Substitutions in an antibody Fv directed at acyl carrier protein

The target is an acyl carrier protein, or possibly one domain of it. Its site spans helices and loops and combines an acidic stretch with a nonpolar patch.

Target sequence: MASQLDFKELQELSAEILGIDPEQVQMDKSFQRDLAADSLDLVELIAAIEDKYDVELPDEELEKMKTIADLWKFLEQKTAERLEA

Starting Fv: VH: DVQLQESGPSLVKPSQTLSLTCSVTGDLVRLKIWSWIRKFPGNRLEYMGYVDVRGDADYNPSLKSRISITRDTSKNQYYLDLNSVTTEDTATYYCANRRLKYWGQGTLVTVSA VL: DIVLTQSPATLSVTPGNSVSLSCRASQSVGFFLHWYQQKSHESPRLLIKFMFVLQSGIPSRFSGSGSGTDFTLSINSVETEDFGMYFCQQRLSDIRTFGGGTKLEIK

Predicted complex (target, then binder):
């Protein structure tokens, strides 16, 4: 009905920006520790996520985002807000 | 592709309400957050405010309580009402998405007696 | 309110030369600083997001840099289509603010 989140799409986007294999992008992986993202990679990823999903990631939420699961949870929350409105 | 188009009067008299419409194609107004921006003579840009996915709005404090941003999701449109205008409200008015990536072409509104 | 101060107000350059445009924020905005170009009778065009992320379709002669409060837009080898207004915009607060603009004109 409304747009649905697809984890495979997030995997492919993240892998493209980070220069890694999509299969490495798993829920429990840390951006820095497990996926070797530096701070510039993360800014590039944030920009791509905002464009792909048409969301805005506020500074406070970005400081809390350490893993792929954290990003996924944020996207789920934003999708749910759109459906309830 | 998202397209936005402003419409409304080009001339408004002082003390009246300026009312503009933004028509959106290529996306759904009900699902996103939408903004109004204006550019004054002399090229200063001012972010006026936005309306969110719940239909709640937030406004630039400089406009105090003169501004209202609303939407009609059945028409896929959102609106700007600016009350009690003066000549200082003469500007080109733009609608845009929340992230200010997609902009309308702009509409010049002149406030003159 | 986060105030953005752009300098210079006007910058005259001969095509082929390089320029830098300055934007200073009244408080830190982190990397939440965007750059726009606006030519006469056109809507603003997003050039750079988040201080340095070049947008699709924007020539690589444009680049951005900075830190927290001091930001620079650089144009390497200015071309005639680059003349116009340039604005910085902070996205840290829900109510955005813009700098006053720099007019880039032919010398």
């Amino acid at each position: 009905m409304a747009s649905q989140l697809d984890f495979k799409e997030l995997q492919e986007l993240s892998a493209e920006i980070l220069g890694i294999d999509p299969e490495q992008v798993q829920m429990d992986k840390s951006f820095q520790r497990d996926l070797a993202a530096d701070s510039l990679d993360l800014v590039e990823l944030i920009a791509a996520i905002e464009d792909k999903y048409d969301v805005e990631l506020p500074d406070e939420e970005l400081e809390k985002m350490k893993t792929i699961a954290d990003l996924w949870k944020f996207l789920e929350q934003k999708t749910a807000e759109r459906l309830e409105a | 592709d998202v397209q936005l188009q402003e419409s409304g009067p080009s001339l408004v008299k002082p003390s009246q309400t300026l009312s503009l419409t933004c028509s959106v194609t290529g996306d759904l107004v009900r699902l996103k957050i939408w903004s109004w921006i204006r550019k004054f003579p002399g090229n200063r840009l001012e972010y006026m405010g936005y309306v969110d996915v719940r239909g709640d709005a937030d406004y630039n404090p400089s406009l105090k309580s003169r501004i209202s941003i609303t939407r009609d999701t059945s028409k896929n449109q959102y609106y700007l009402d600016l009350n009690s205008v003066t000549t200082e409200d003469t500007a080109t008015y733009y609608c845009a998405n929340r992230r200010l990536k997609y902009w309308g072409q702009g509409t010049l509104v002149t406030v003159s007696a | 309110d986060i105030v953005l101060t752009q300098s210079p107000a006007t910058l005259s350059v001969t095509p082929g030369n390089s320029v830098s445009l300055s934007c200073r924020a009244s408080q830190s905005v982190g990397f939440f600083l965007h750059w726009y170009q606006q030519k006469s009778h056109e809507s603003p065009r997003l050039l750079i997001k988040f201080m340095f992320v070049l947008q699709s379709g924007i020539p690589s002669r444009f680049s951005g840099s900075g830190s927290g409060t001091d930001f620079t837009l650089s144009i390497n080898s200015v071309e005639t289509e680059d003349f116009g207004m340039y604005f910085c915009q902070q996205r840290l607060s829900d109510i955005r603010t813009f700098g006053g603009g720099t007019k880039l004109e032919i010398k």

Numbering is sequential along each chain; binder residues carry a VH or VL prefix, and unprefixed residues belong to the target. All structures and binding effects here are computed and would need confirming by experiment.

In the starting model, VH K32, VH R98, VH R99, VH K101, VL K49, VL R91 and VL R96 form salt bridges across the target's E50, D51, D54 and E56. Nonpolar VL side chains cover L40, V43, I46, A47 and L62, while CDR-H1 reaches R82.

The complex bearing VH D27S is predicted to be looser than the starting one. Serine removes a CDR-H1 negative charge near the target's D54, yet the variant cannot be placed reliably. The contacts do not explain the loss.

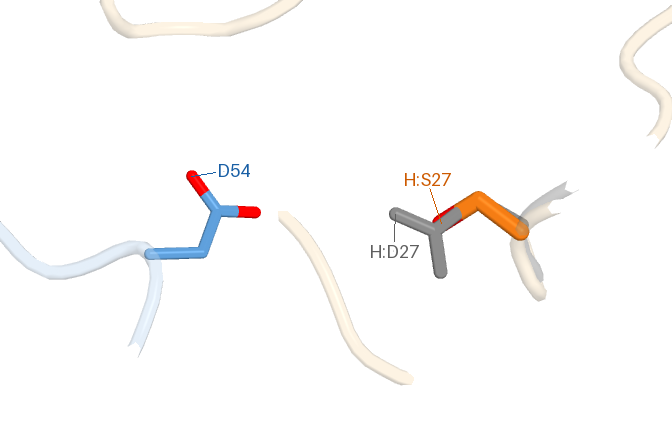
VH D27S beside target D54, with the old side chain gray, the new one orange and target residues blue. The close-ups each come from a single predicted structure, whose polar contacts are dashed; the text follows the consensus of the predictions, so the two can differ.

The VL V53H variant is expected to bind less avidly than the starting design. The CDR-L2 valine rests against A47, whereas the histidine variant has no dependable binding geometry. A larger, more polar ring may fit poorly against this helix.

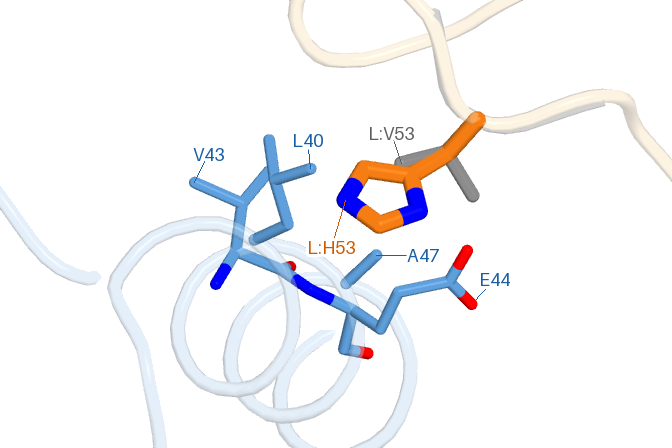
VL V53H laid onto the earlier pose, with target L40, V43, E44 and A47.

With VH R99K in place, the binder is predicted to underperform the starting design. The CDR-H3 arginine lies against E50 and D54 and forms salt bridges with D51 and D54. Lysine keeps the charge but leaves the pose uncertain, suggesting that arginine's broad guanidinium group matters.

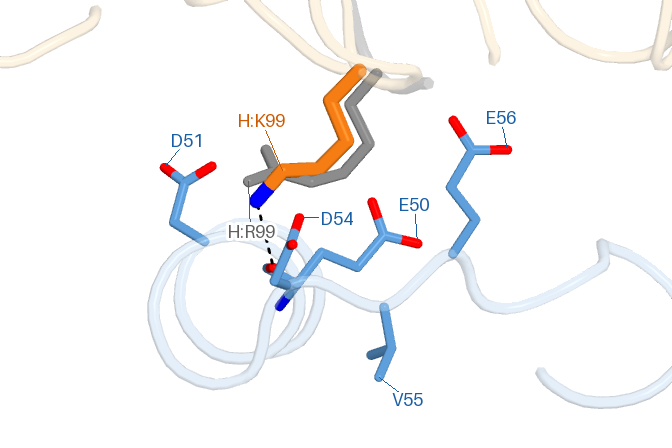
VH R99K with target E50, D51 and D54.

The modelled complex with VH L31P is tighter than the starting one, and this variant becomes the current lead. The CDR-H1 leucine hydrogen-bonds to R82 through its own backbone; proline packs against R82 instead. VH K32 loses its packing on R82 and VH V53 its packing on A85, so the gain may reflect a stiffer loop.

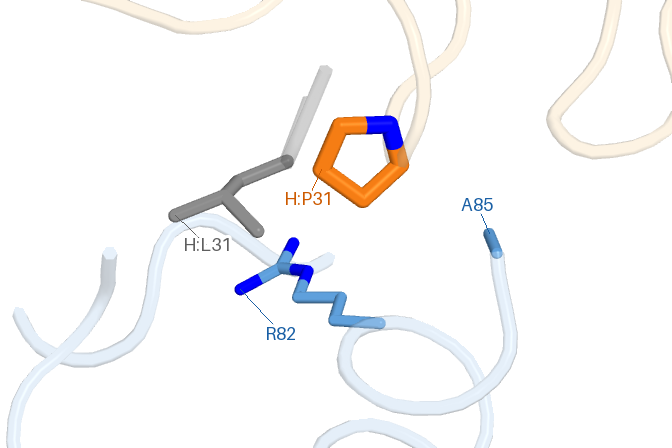
VH L31P with target R82 and A85.

The VH R99H variant is predicted to bind far less avidly than the current lead. Arginine's packing on E50 and bridges to D51 and D54 give way to an ill-defined complex. Histidine, shorter and mostly neutral, probably cannot span the two carboxylates.

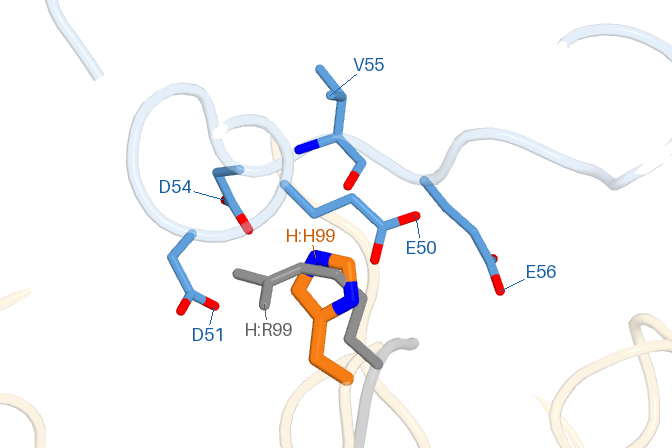
VH R99H with target E50, D51 and D54.

With VL F31K, computed binding falls well short of the current lead. The CDR-L1 phenylalanine covers V43, and no reliable arrangement emerges with lysine. A charge is plausibly a poor replacement for a ring on this nonpolar patch.

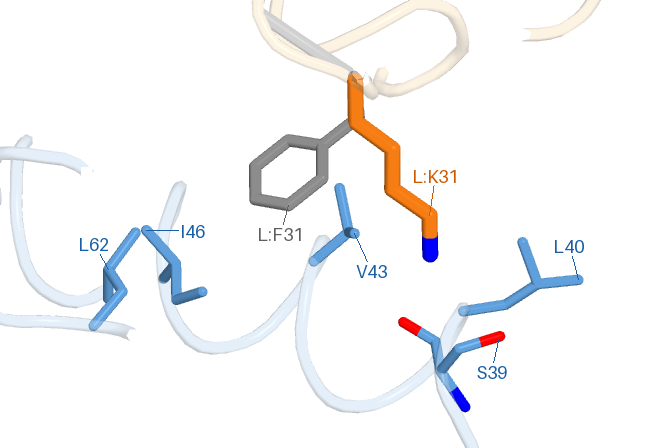
VL F31K laid onto the earlier pose, with target L40, V43, I46 and L62.

The complex bearing VL R96G is expected to be much looser than that of the current lead. Glycine removes the CDR-L3 side chain that pairs with E56, and the binder's placement becomes doubtful. The missing salt bridge and added flexibility could both contribute.

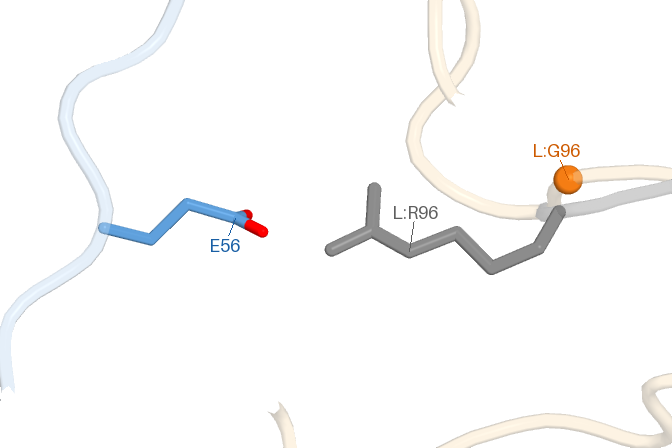
VL R96G laid onto the earlier pose, with target E56.

The VH K32G variant is predicted to bind much less avidly than the current lead. This CDR-H1 lysine packs and pairs with D54, although it sits near the like-charged R82. Glycine yields no trustworthy pose, perhaps because it empties that space or slackens the loop.

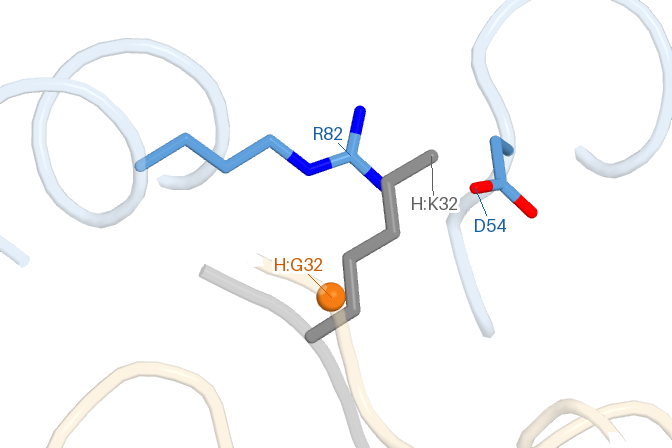
VH K32G with target D54 and R82.

With VL Q55E in place, the binder is predicted to outbind the current lead, and the substitution is carried forward. The CDR-L2 glutamine only grazes D51. Glutamate puts a like charge near that residue, and VL K49 loses a salt bridge it had with E50, so the contacts do not account for the gain.

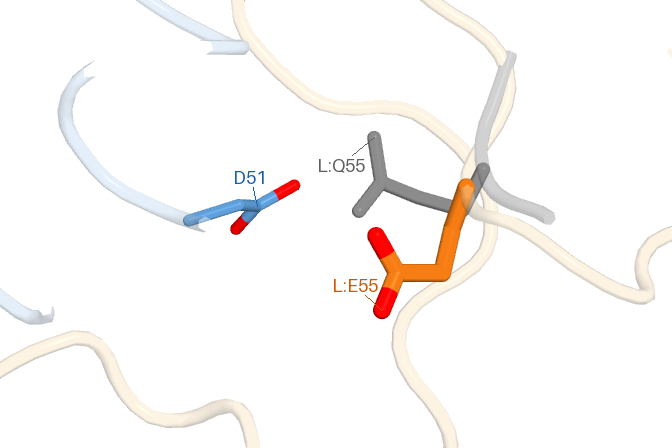
VL Q55E with target D51.

The computed complex with VL R96Y is far looser than that of the current lead. Tyrosine cannot reproduce arginine's salt bridge with E56, and the binding mode is unresolved. Taken with the glycine result, this suggests that bulk does not make up for the missing charge.

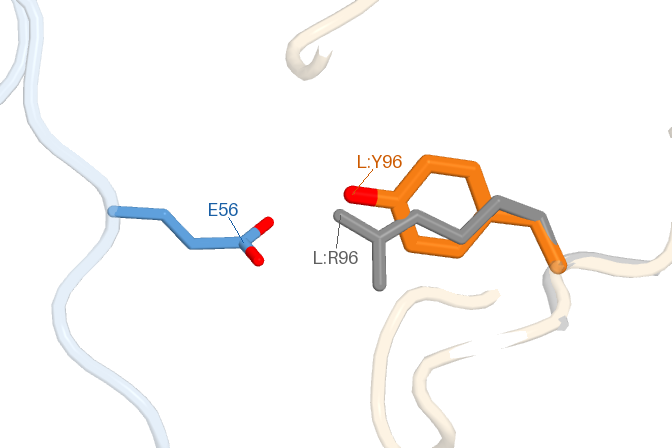
VL R96Y laid onto the earlier pose, with target E56.

The VH P31Q variant is expected to bind far more avidly than the current lead and replaces it. Glutamine keeps proline's packing against R82 and adds a hydrogen bond to that residue's backbone. Combining the two kinds of contact may explain its advantage over both leucine and proline.

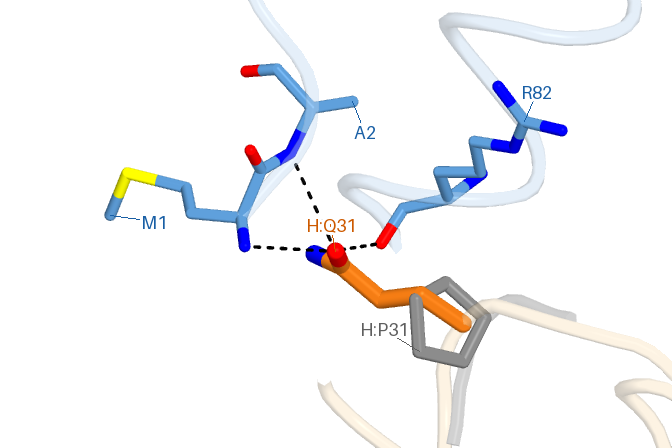
VH P31Q with target M1, A2 and R82.

With VH R99Q, the binder is predicted to trail the current lead. Glutamine hydrogen-bonds to the backbone of V55 but gives up the packing on E50 and the bridges to D51 and D54. A neutral hydrogen bond seems insufficient compensation on so acidic a surface.

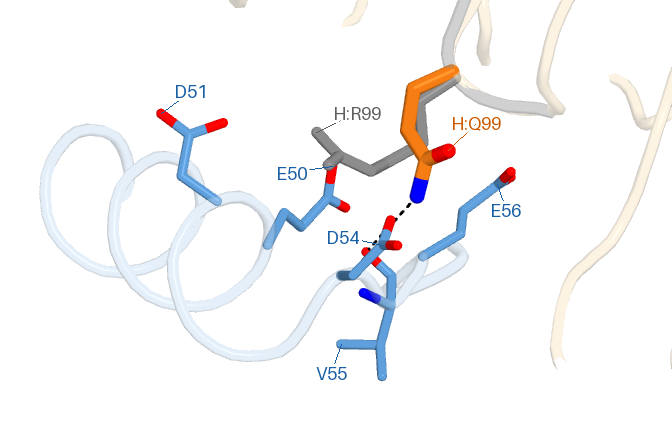
VH R99Q with target E50, D51, D54 and V55.

The modelled complex bearing VL V53M is looser than that of the current lead. Methionine retains valine's contacts with E44 and A47 and also reaches V43. However, VL F50 loses its packing on E50, VL R91 loses its bridge to E56, and VL D94 approaches the like-charged E56. The longer side chain may shift the VL domain.

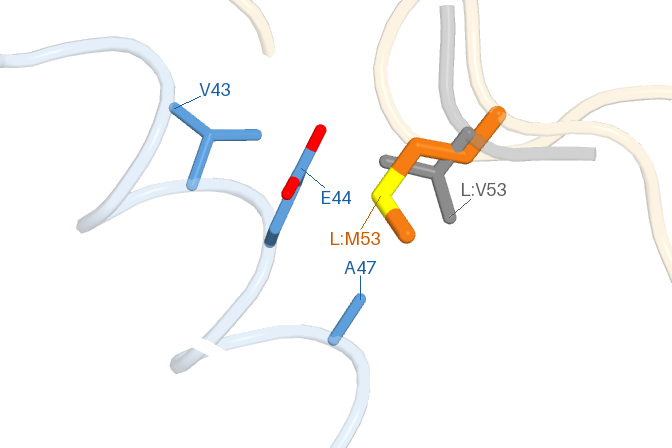
VL V53M with target V43, E44 and A47.

The VL R96K variant is predicted to bind far less avidly than the current lead. Where arginine pairs with E56, lysine makes no persistent target contact, and the bridge from VL R91 to E56 also disappears. Arginine's reach and shape appear to matter as well as its charge.

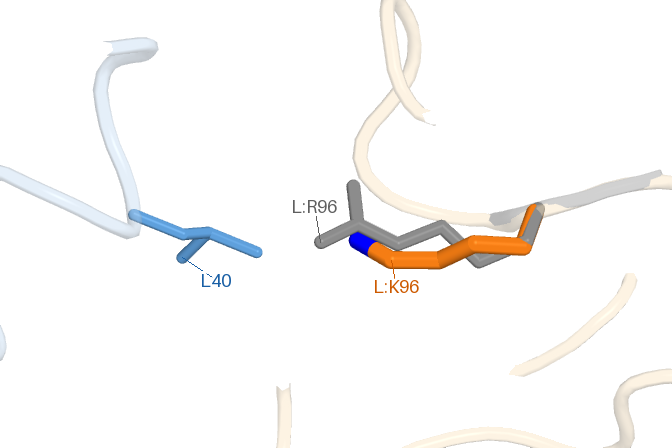
VL R96K, with the old binder laid onto the new pose and target L40 drawn.

With VH K32E in place, the binder is expected roughly to match the current lead, which is retained. Lysine packs against D54 and R82, attracted by the first and repelled by the second; glutamate instead pairs with R82 and sits unfavorably near D54. VH R99 gains a hydrogen bond to the E50 backbone, while VL R91 loses its bridge to E56. These exchanges may cancel.

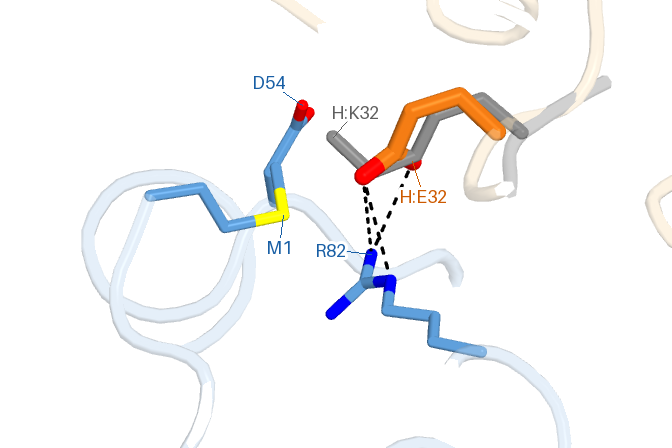
VH K32E with target M1, D54 and R82.

The complex bearing VL F52V is predicted to be about as tight as that of the current lead, and the substitution is not kept. The CDR-L2 phenylalanine lies across L40, V43 and E44, whereas valine merely brushes L40 and V43. The ring's extra packing seems to add little.

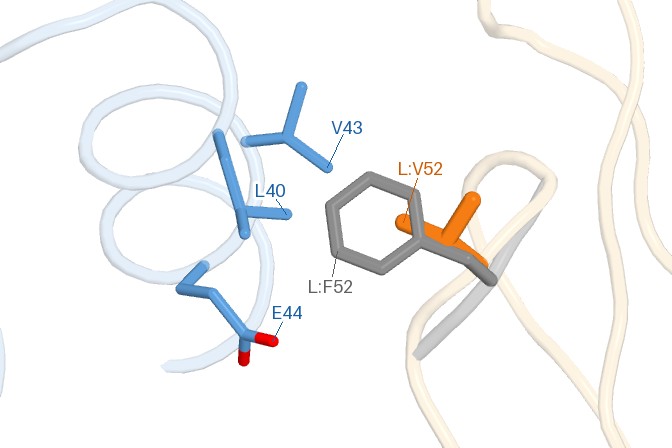
VL F52V with target L40, V43 and E44.

The VL F52L variant is expected to bind about as well as the current lead, which stays unchanged. Leucine preserves the packing on L40 and V43 but not E44, and VL F50 loses its packing on V43. This position appears to tolerate nonpolar side chains of different sizes.

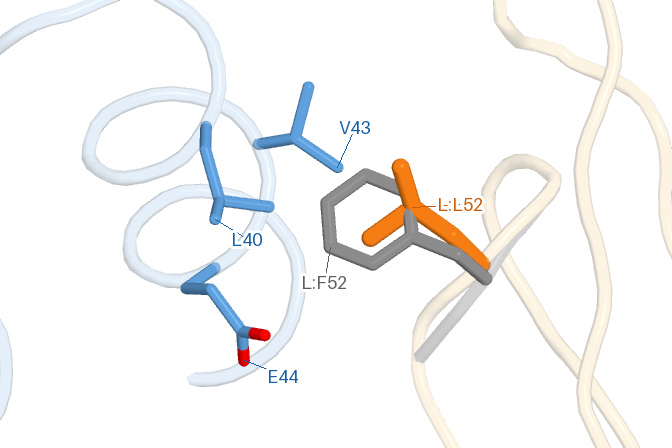
VL F52L with target L40, V43 and E44.

The best design overall is VH L31Q/VL Q55E, with the VH glutamine reached by way of proline. Its modelled interface is confident, and its predicted binding is far stronger than that of the starting Fv.

Final Fv: VH: DVQLQESGPSLVKPSQTLSLTCSVTGDLVRQKIWSWIRKFPGNRLEYMGYVDVRGDADYNPSLKSRISITRDTSKNQYYLDLNSVTTEDTATYYCANRRLKYWGQGTLVTVSA VL: DIVLTQSPATLSVTPGNSVSLSCRASQSVGFFLHWYQQKSHESPRLLIKFMFVLESGIPSRFSGSGSGTDFTLSINSVETEDFGMYFCQQRLSDIRTFGGGTKLEIK

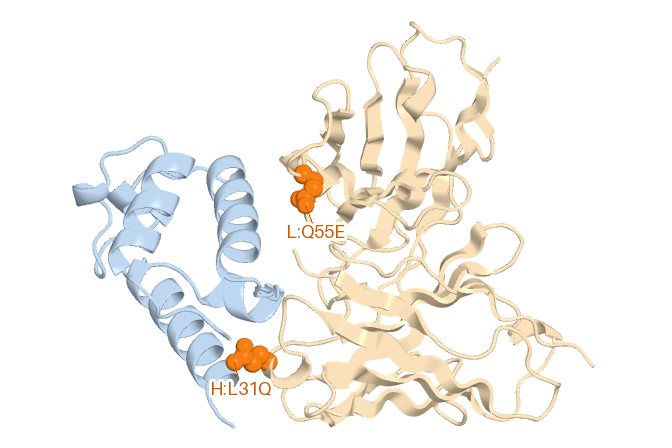
The final complex, with the target pale blue, the binder pale orange and the VH L31Q/VL Q55E side chains as orange spheres.

The predictions favor a binder that meets the target's acidic stretch with arginine, specifically VH R99 against D51 and D54 and VL R96 against E56. Even lysine is a poorer choice at both. VH R98, VH K101, VL K49 and VL R91 add salt bridges, though their individual contributions are untested. Near R82, the preferred residue is VH Q31, which both packs and hydrogen-bonds. VL E55 is also favored, for reasons the contacts leave open.

On the nonpolar patch, the predictions favor the ring of VL F31 over lysine and the compact VL V53 over histidine or methionine, alongside the unvaried VL F50. VL position 52 accepts phenylalanine, leucine or valine, and VH position 32 accepts a long side chain of either charge. Beyond replacing the two tested arginines or enlarging VL V53, the changes to avoid are a positive charge at VL position 31, glycine at VH position 32 and serine at VH position 27.